The target is a PaaI family thioesterase from an uncultured Oscillibacter species.

Target sequence: MILRTQEDFRSYEERNGFLSNNHIHIDSVLPERSAVSVRIVPESRNAAGFVHGGLLMLLADVAASQTAMADGRQYVTQNTFVSFLSSVREGTLTAEGETVRRGKKTVLIRVRVCGETQKLLADASVTMMCTG

Starting nanobody, numbered like the target by simple position along the chain: QVQLQESGGGLVQAGGSLRLSCTVSGRIFSSFAVGWFRQAAGKGREFVAAMMWDDGKTYHTDSVKGRFTISKDSAKNTMYLQMNSLKPEDTAVYYCAHVTFRALIDGEWNSANWGQGTQVTVSS

Structure prediction before any mutation:
Amino acid sequence: MILRTQEDFRSYEERNGFLSNNHIHIDSVLPERSAVSVRIVPESRNAAGFVHGGLLMLLADVAASQTAMADGRQYVTQNTFVSFLSSVREGTLTAEGETVRRGKKTVLIRVRVCGETQKLLADASVTMMCTG
Amino acid sequence: QVQLQESGGGLVQAGGSLRLSCTVSGRIFSSFAVGWFRQAAGKGREFVAAMMWDDGKTYHTDSVKGRFTISKDSAKNTMYLQMNSLKPEDTAVYYCAHVTFRALIDGEWNSANWGQGTQVTVSS
Repeated sequence: MILRTQEDFRSYEERNGFLSNNHIHIDSVLPERSAVSVRIVPESRNAAGFVHGGLLMLLADVAASQTAMADGRQYVTQNTFVSFLSSVREGTLTAEGETVRRGKKTVLIRVRVCGETQKLLADASVTMMCTG
Repeated sequence: QVQLQESGGGLVQAGGSLRLSCTVSGRIFSSFAVGWFRQAAGKGREFVAAMMWDDGKTYHTDSVKGRFTISKDSAKNTMYLQMNSLKPEDTAVYYCAHVTFRALIDGEWNSANWGQGTQVTVSS
């Protein structure tokens, strides 16, 4: 399904508990670029009080999935490489996915995850594989 | 890391015009907005207008719609607020702010990146 409006995004989030339970929102979906965000809550933090790396990976995966699915096809994640560059304890974080290469079977997406001041927290390379 | 510098405030008679400028130092990511907020004496900070940096989509509060226009000059990395038909109730300190799209939509901008503000005073 191609998501186009804030209402579409909200409906998709409500149907996908892994997104809604983690306070993840789809902000925009464009043909070669998407943005998603997450609100940090106490449950989002690791033992040291910083945002879990796994949550940053999830946010990057959502950004990549939305970017790939913008062509109307279905995808699964084939692989992910994430560099964790910095961290924060709180706030709303944003991941921006941008198509690097769209092929017949695979789409390579670069994802940058940043904090509210644009501090770069993670840089990811995600390959999405088309399933239909 | 993003730095914001406001200018253009001043004293103006009711019905007059002012143009505020916000010069941005640093790169603005596409999922962020730059906008104008204002704070009248004894009141909280309120949203005035904002623009998404990537697609130029604009947002205005109802009380300024049709009177205030937000625009940008990408070459100068500067956003403008053109204020026409000014009223005494527009008197406030005007702040430029860098804010995520999500914060703008949710109305939760206390952690936005703020400029230092510029005073606009509209005399009757």

Every structure and every binding effect described here is a computational prediction, not a laboratory measurement, and whether any of these designs really binds is unknown.

What happens when the first variant carries two mutations, phenylalanine 32 to leucine in the first binding loop (CDR1) and serine 111 to glycine in the third (CDR3)? It is a much poorer predicted binder than the starting design, which remains the running best. In that design, Phe32 lies against the target's Cys114, Glu116 and Gln118, while Ser111 hydrogen-bonds to the target's Glu116. Neither replacement can be placed reliably in the model. Leucine is greasy but has no aromatic ring, and glycine has no side chain to offer Glu116, so either change may contribute; the pair cannot say which matters more.

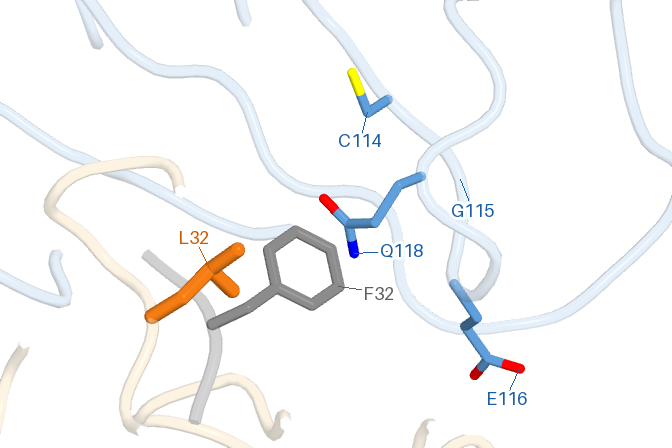
Phenylalanine 32 to leucine, with the old side chain in gray, the new one in orange and the target's Cys114, Gly115, Glu116 and Gln118 in blue. Throughout, dashed lines are the polar contacts of just the one model drawn; the discussion ignores those that don't recur across predictions.

Does isoleucine 28 to valine, a small trim in CDR1, change anything? Predicted binding is essentially unchanged, and the mutation is not carried forward. Ile28 only grazes the target's Gln118, and so does Val28. A new hydrogen bond from the binder's Arg102 to the target's Ser37 appears in the model without a visible benefit. The likely reason for the flat result is that one small greasy side chain replaces another where there is little contact to lose.

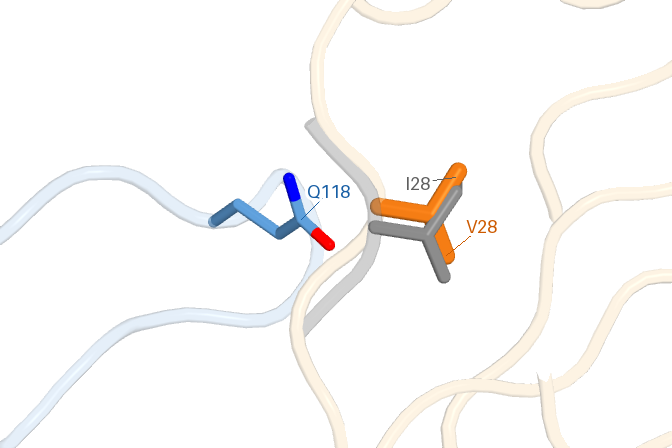
Isoleucine 28 to valine beside the target's Gln118.

Now keep that isoleucine 28 to valine mutation and add phenylalanine 32 to aspartate: how does the double variant compare with the running best, still the starting design? The predicted effect is strongly negative, and the double is dropped. The model gives no dependable position for either new side chain. Since valine 28 alone is neutral, suspicion falls on aspartate 32. It swaps an aromatic ring for a negative charge in a spot that includes the target's Glu116, also negative, so repulsion is a plausible cause.

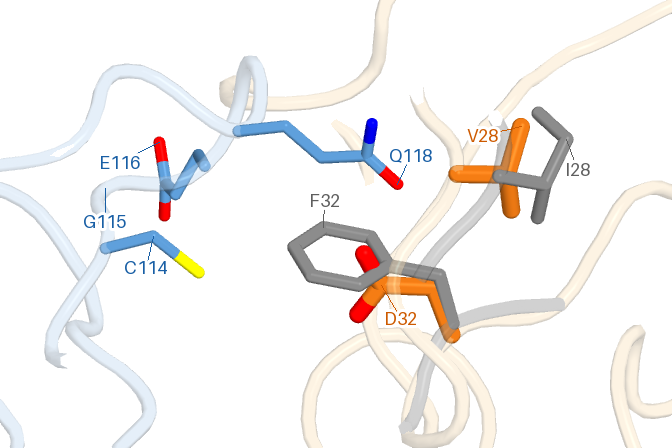
Phenylalanine 32 to aspartate and isoleucine 28 to valine, laid onto the earlier design's pose, with the target's Cys114, Gly115, Glu116 and Gln118.

Serine 30, also in CDR1, hydrogen-bonds to the target's Arg33 and Glu96. Would asparagine, another small polar residue, serve as well? It does about as well: predicted affinity neither rises nor falls appreciably, and serine stays. The side-chain bonds disappear, but the backbone of Asn30 now hydrogen-bonds to Glu96. That replacement contact may offset the loss.

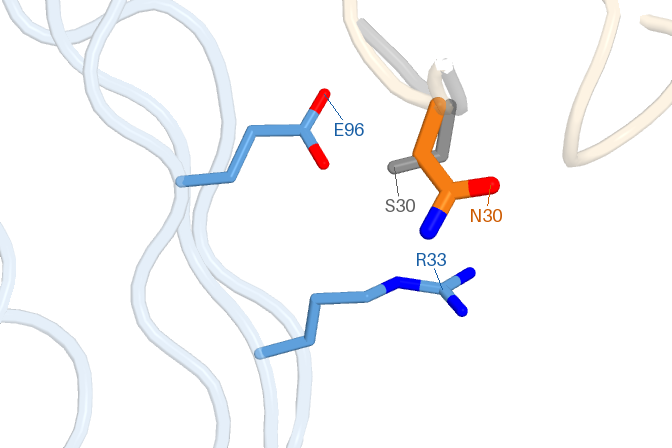
Serine 30 to asparagine near the target's Arg33 and Glu96.

What if two arginines go at once, arginine 27 to glutamate in CDR1 and arginine 102 to methionine in CDR3? The variant is predicted to bind far more weakly, so both arginines remain. Arg102 forms a salt bridge with the target's Asp27 and lies along His25, Ser37 and Thr92; uncharged methionine cannot make that salt bridge, which probably hurts. Arg27 is harder to read. It sits near the target's Arg112, a like charge, yet its backbone hydrogen-bonds to Gln118. Neither new side chain has a trustworthy placement, and the two effects cannot be separated.

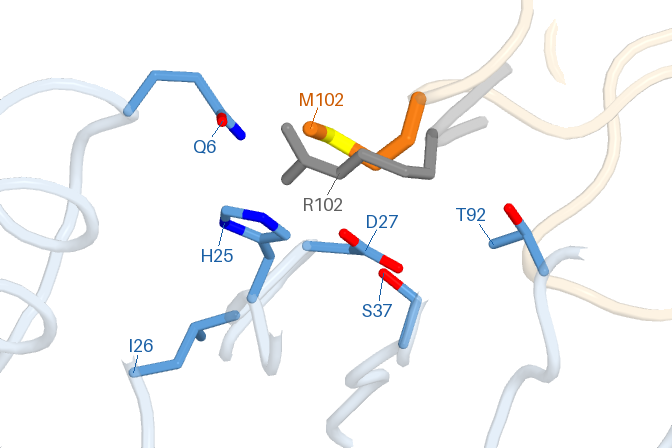
Arginine 102 to methionine, laid onto the earlier design's pose, with the target's Gln6, His25, Ile26, Asp27, Ser37 and Thr92.

Can serine 31 in CDR1 become aspartate, again alongside isoleucine 28 to valine? Predicted binding is greatly reduced, and the starting design is still the running best. Ser31 makes only light contact with the target's Ala35, Thr94 and Glu96, and the model cannot settle either new residue. With valine 28 neutral by itself, aspartate 31 is the likelier culprit: it brings a negative charge close to negatively charged Glu96.

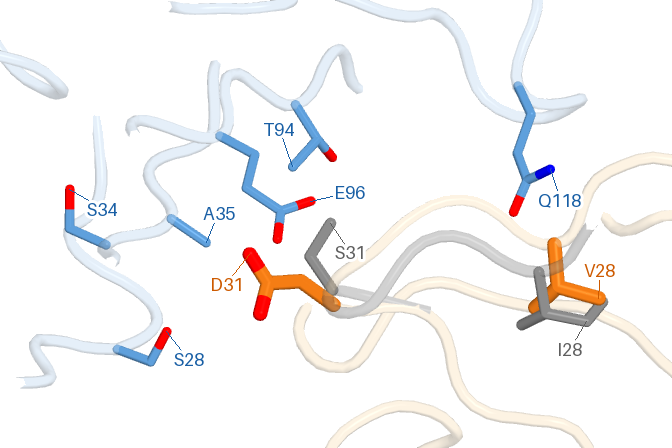
Serine 31 to aspartate and isoleucine 28 to valine, laid onto the earlier design's pose, with the target's Ser28, Ser34, Ala35, Thr94, Glu96 and Gln118.

Leucine and aspartate have both been tried at position 32. What about phenylalanine 32 to tyrosine, which keeps the ring and adds a hydroxyl? Predicted affinity holds steady, and phenylalanine is retained. Tyr32 still rests against the target's Gln118 and hydrogen-bonds to the backbone of Gly115, but it gives up Phe32's contacts with Cys114 and Glu116. The binder's His98 also gains contact with the target's Thr117. A plausible reading is that the new polar contact roughly pays for the lost ones.

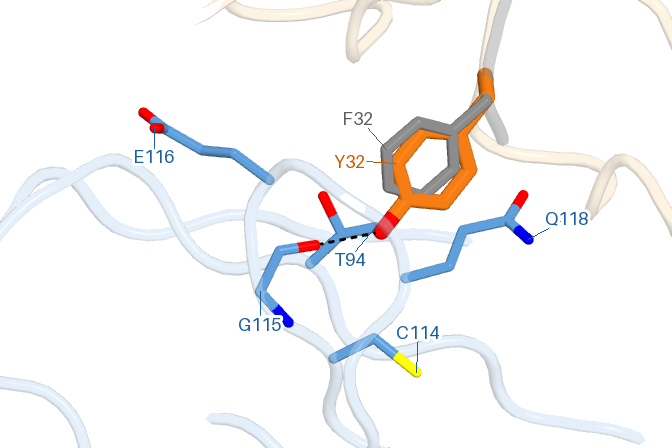
Phenylalanine 32 to tyrosine with the target's Thr94, Cys114, Gly115, Glu116 and Gln118.

Serine 111 in CDR3 reaches the target's Glu116 with one hydrogen bond. What does serine 111 to arginine do? This variant is a better predicted binder and becomes the running best, so Arg111 is carried forward. The long, positive side chain forms salt bridges with two negative target residues, Glu90 and Glu116. Because this mutation stands alone, the gain can be assigned to it, and opposite charges are the probable reason. Arg102 also gains a hydrogen bond to Ser37, but the same bond appeared with valine 28 and brought no improvement there.

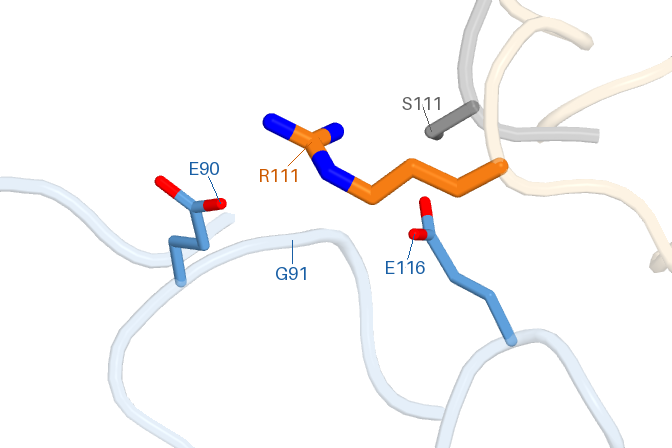
Serine 111 to arginine with the target's Glu90, Gly91 and Glu116.

On this new background, how do phenylalanine 32 to proline and threonine 100 to isoleucine, one in CDR1 and one in CDR3, fare together? The predicted effect is heavily negative, and neither is kept. Phe32 loses its ring in favor of a compact proline, while Thr100, which touches the target's Glu116, loses its polar group. Neither newcomer has a clear position in the model. The missing ring is a reasonable suspect, though the share owed to isoleucine 100 is unknown.

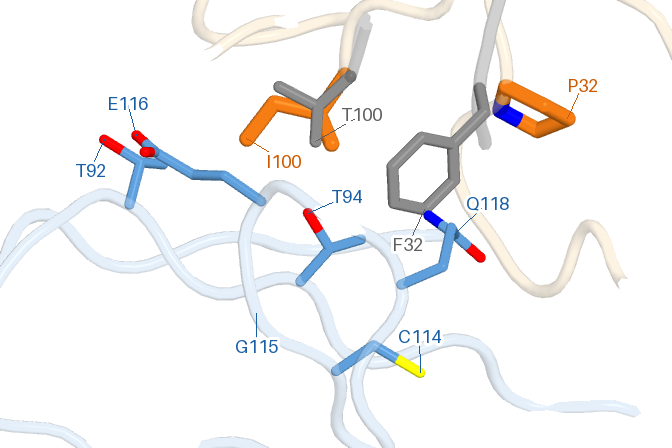
Phenylalanine 32 to proline and threonine 100 to isoleucine with the target's Thr92, Thr94, Cys114, Gly115, Glu116 and Gln118.

Must the charged CDR3 residues be arginines? Consider arginine 102 to lysine together with arginine 111 to threonine. Predicted affinity falls steeply, and both arginines stay. Threonine cannot form Arg111's salt bridges with the target's Glu90 and Glu116, which likely costs something. Lysine keeps the positive charge that faces Asp27, so charge alone may not satisfy position 102. The model places neither replacement convincingly, and the pair leaves their contributions tangled.

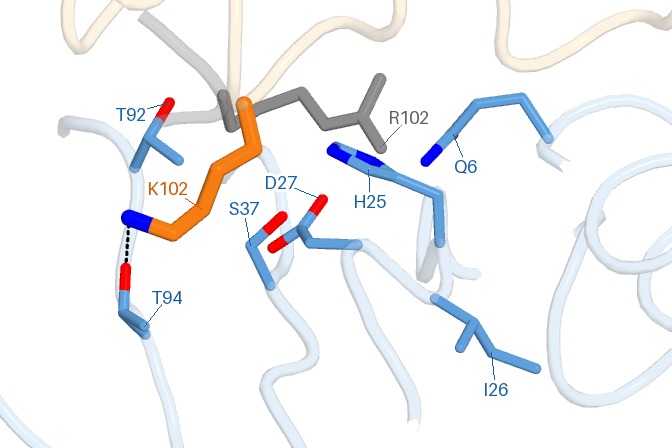
Arginine 102 to lysine with the target's Gln6, His25, Ile26, Asp27, Ser37, Thr92 and Thr94.

Could CDR1 take two tyrosines, through serine 30 to tyrosine and phenylalanine 32 to tyrosine? The variant is predicted to bind more tightly, and both mutations join Arg111 in the running best. Tyr30 spreads over the target's Arg33, Ser34, Glu96 and Glu98, and its side chain hydrogen-bonds to the backbone of Ser34 and Gly97. Neighboring Ser31 now hydrogen-bonds to Glu96. Tyr32 swaps contacts as it did before. As that swap was neutral alone on the starting design, the larger tyrosine at 30 is the likelier source of the gain, though it is never tested by itself.

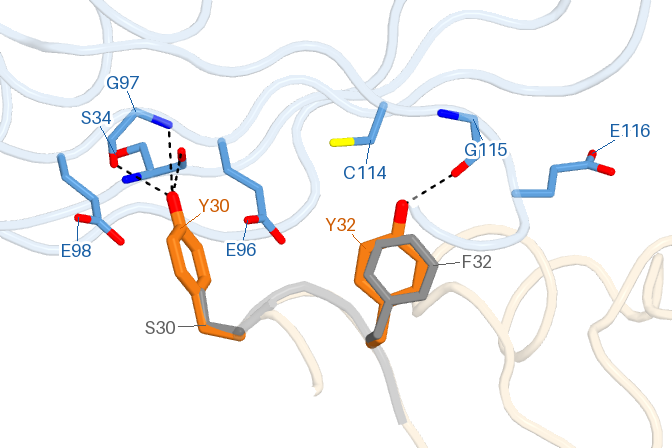
Serine 30 to tyrosine and phenylalanine 32 to tyrosine with the target's Ser34, Glu96, Gly97, Glu98, Cys114, Gly115 and Glu116.

If a bigger residue suits position 30, does one suit position 31? This variant combines serine 31 to phenylalanine with arginine 27 to glutamine. It is a far poorer predicted binder, and the running best stands. Ser31 now hydrogen-bonds to the target's Glu96 through both side chain and backbone; phenylalanine's side chain cannot form hydrogen bonds. That loss may matter, but glutamine 27 could contribute too, and neither new residue is reliably placed.

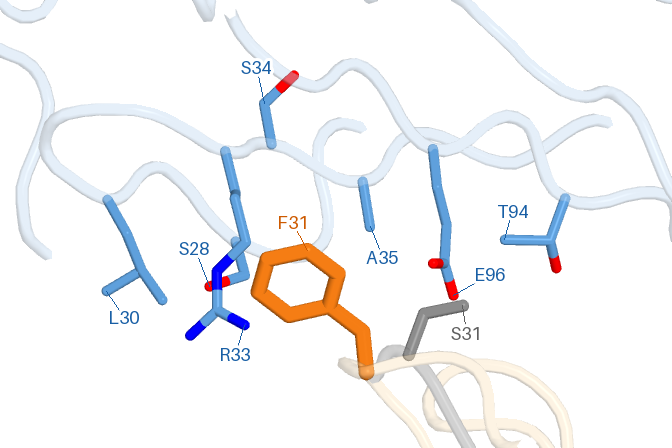
Serine 31 to phenylalanine with the target's Ser28, Leu30, Arg33, Ser34, Ala35, Thr94 and Glu96.

What follows from moving a hydroxyl, with tyrosine 32 back to phenylalanine and phenylalanine 101 in CDR3 to tyrosine? Predicted binding is improved, and both mutations are carried forward. Phe32 recovers its contacts with the target's Cys114 and Glu116 and keeps Gln118, at the price of the Gly115 hydrogen bond. Tyr101 stays against Asp27 and gains a hydrogen bond to Gln6. Tyr30 shifts a little, losing Ser34 and Glu98 as packing partners but adding a backbone hydrogen bond to Glu96. The added polar contact at 101 may help, but the two mutations are not separated.

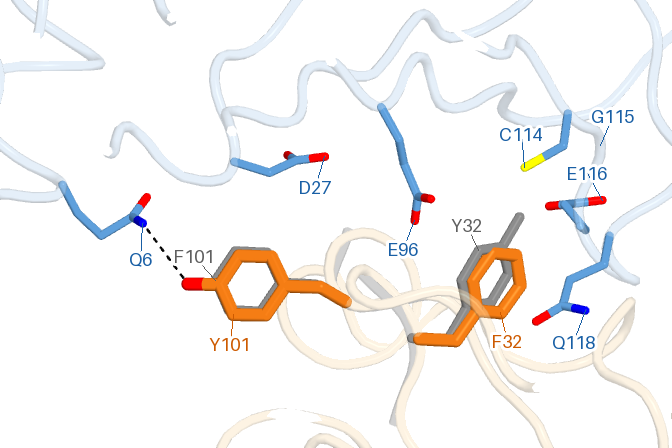
Tyrosine 32 to phenylalanine and phenylalanine 101 to tyrosine with the target's Gln6, Asp27, Glu96, Cys114, Gly115, Glu116 and Gln118.

Does the running best tolerate tyrosine 101 back to phenylalanine, paired with isoleucine 28 to threonine? No: the variant is predicted to bind much more weakly, and it is set aside. Phe101 loses the hydrogen bond to the target's Gln6 but touches both Gln6 and Asp27. Thr28 still only brushes Gln118. Elsewhere, Phe29 loses its backbone hydrogen bond to Gln118, and Tyr30 loses its side-chain bonds to the backbone of Ser34 and Gly97. These losses fit the direction of the result, but do not clearly explain its size or which mutation is responsible.

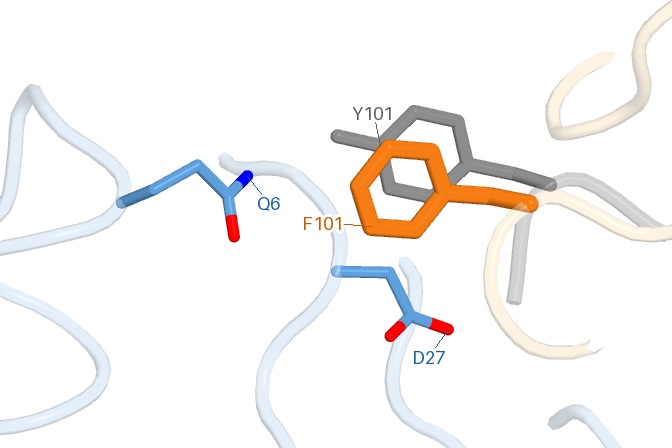
Tyrosine 101 to phenylalanine with the target's Gln6 and Asp27.

How does CDR1 respond to serine 31 to threonine with phenylalanine 32 to lysine? Predicted binding is reduced sharply, and the running best is kept. Threonine retains a hydroxyl, so the larger change in chemistry is at 32, where a flexible charged chain replaces an aromatic ring. That is the more natural suspect, although the model gives neither residue a firm position and threonine 31 is not tested alone.

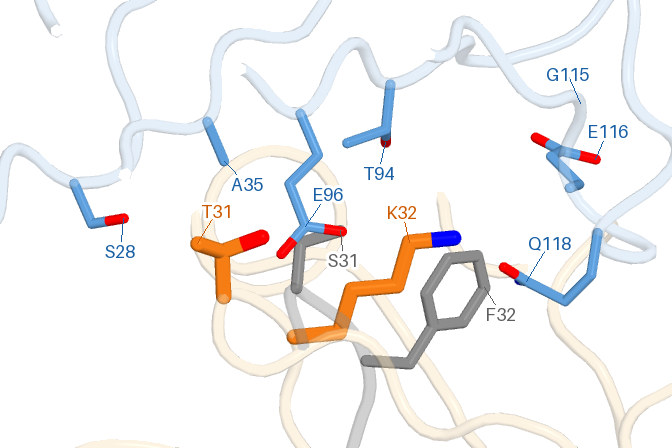
Phenylalanine 32 to lysine and serine 31 to threonine with the target's Ser28, Ala35, Thr94, Glu96, Gly115, Glu116 and Gln118.

The overall best design therefore carries serine 30 to tyrosine, phenylalanine 101 to tyrosine and serine 111 to arginine, with the original Phe32. It is a far better predicted binder than the starting nanobody.

Final design: QVQLQESGGGLVQAGGSLRLSCTVSGRIFYSFAVGWFRQAAGKGREFVAAMMWDDGKTYHTDSVKGRFTISKDSAKNTMYLQMNSLKPEDTAVYYCAHVTYRALIDGEWNRANWGQGTQVTVSS

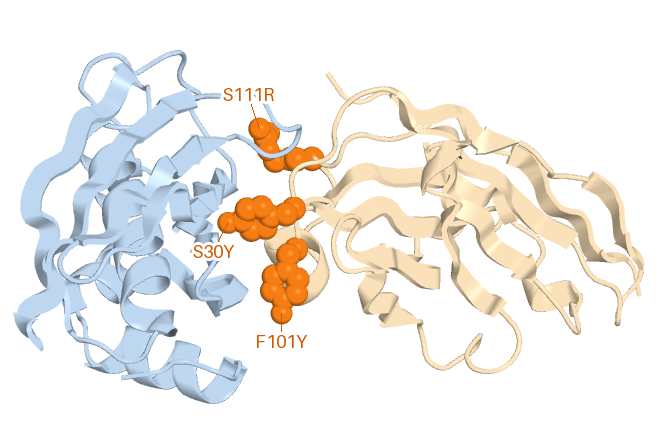
The whole final complex, with the target in pale blue, the binder in pale orange and the side chains that differ from the start as orange spheres.

What, then, does this target want from a binder? The predictions favor an aromatic residue at position 32, against Cys114, Glu116 and Gln118: phenylalanine and tyrosine both serve, while every variant with leucine, aspartate, proline or lysine there does much worse, though always alongside another mutation. At 111, they favor arginine facing Glu90 and Glu116, the clearest single gain. At 30, a small polar residue is adequate and a tyrosine looks better. At 31, serine is the safe choice beside Glu96; aspartate looks especially risky. At 102, arginine facing Asp27 is favored, as the variants with methionine or lysine both fare badly. At 101, tyrosine is favored over phenylalanine, with some doubt because its partners changed too. Arginine 27 is best left alone on present evidence, while position 28 accepts valine but leaves threonine in question. Above all, the predictions advise against placing negative charge beside the target's Glu96 and Glu116, or giving up the aromatic ring at 32.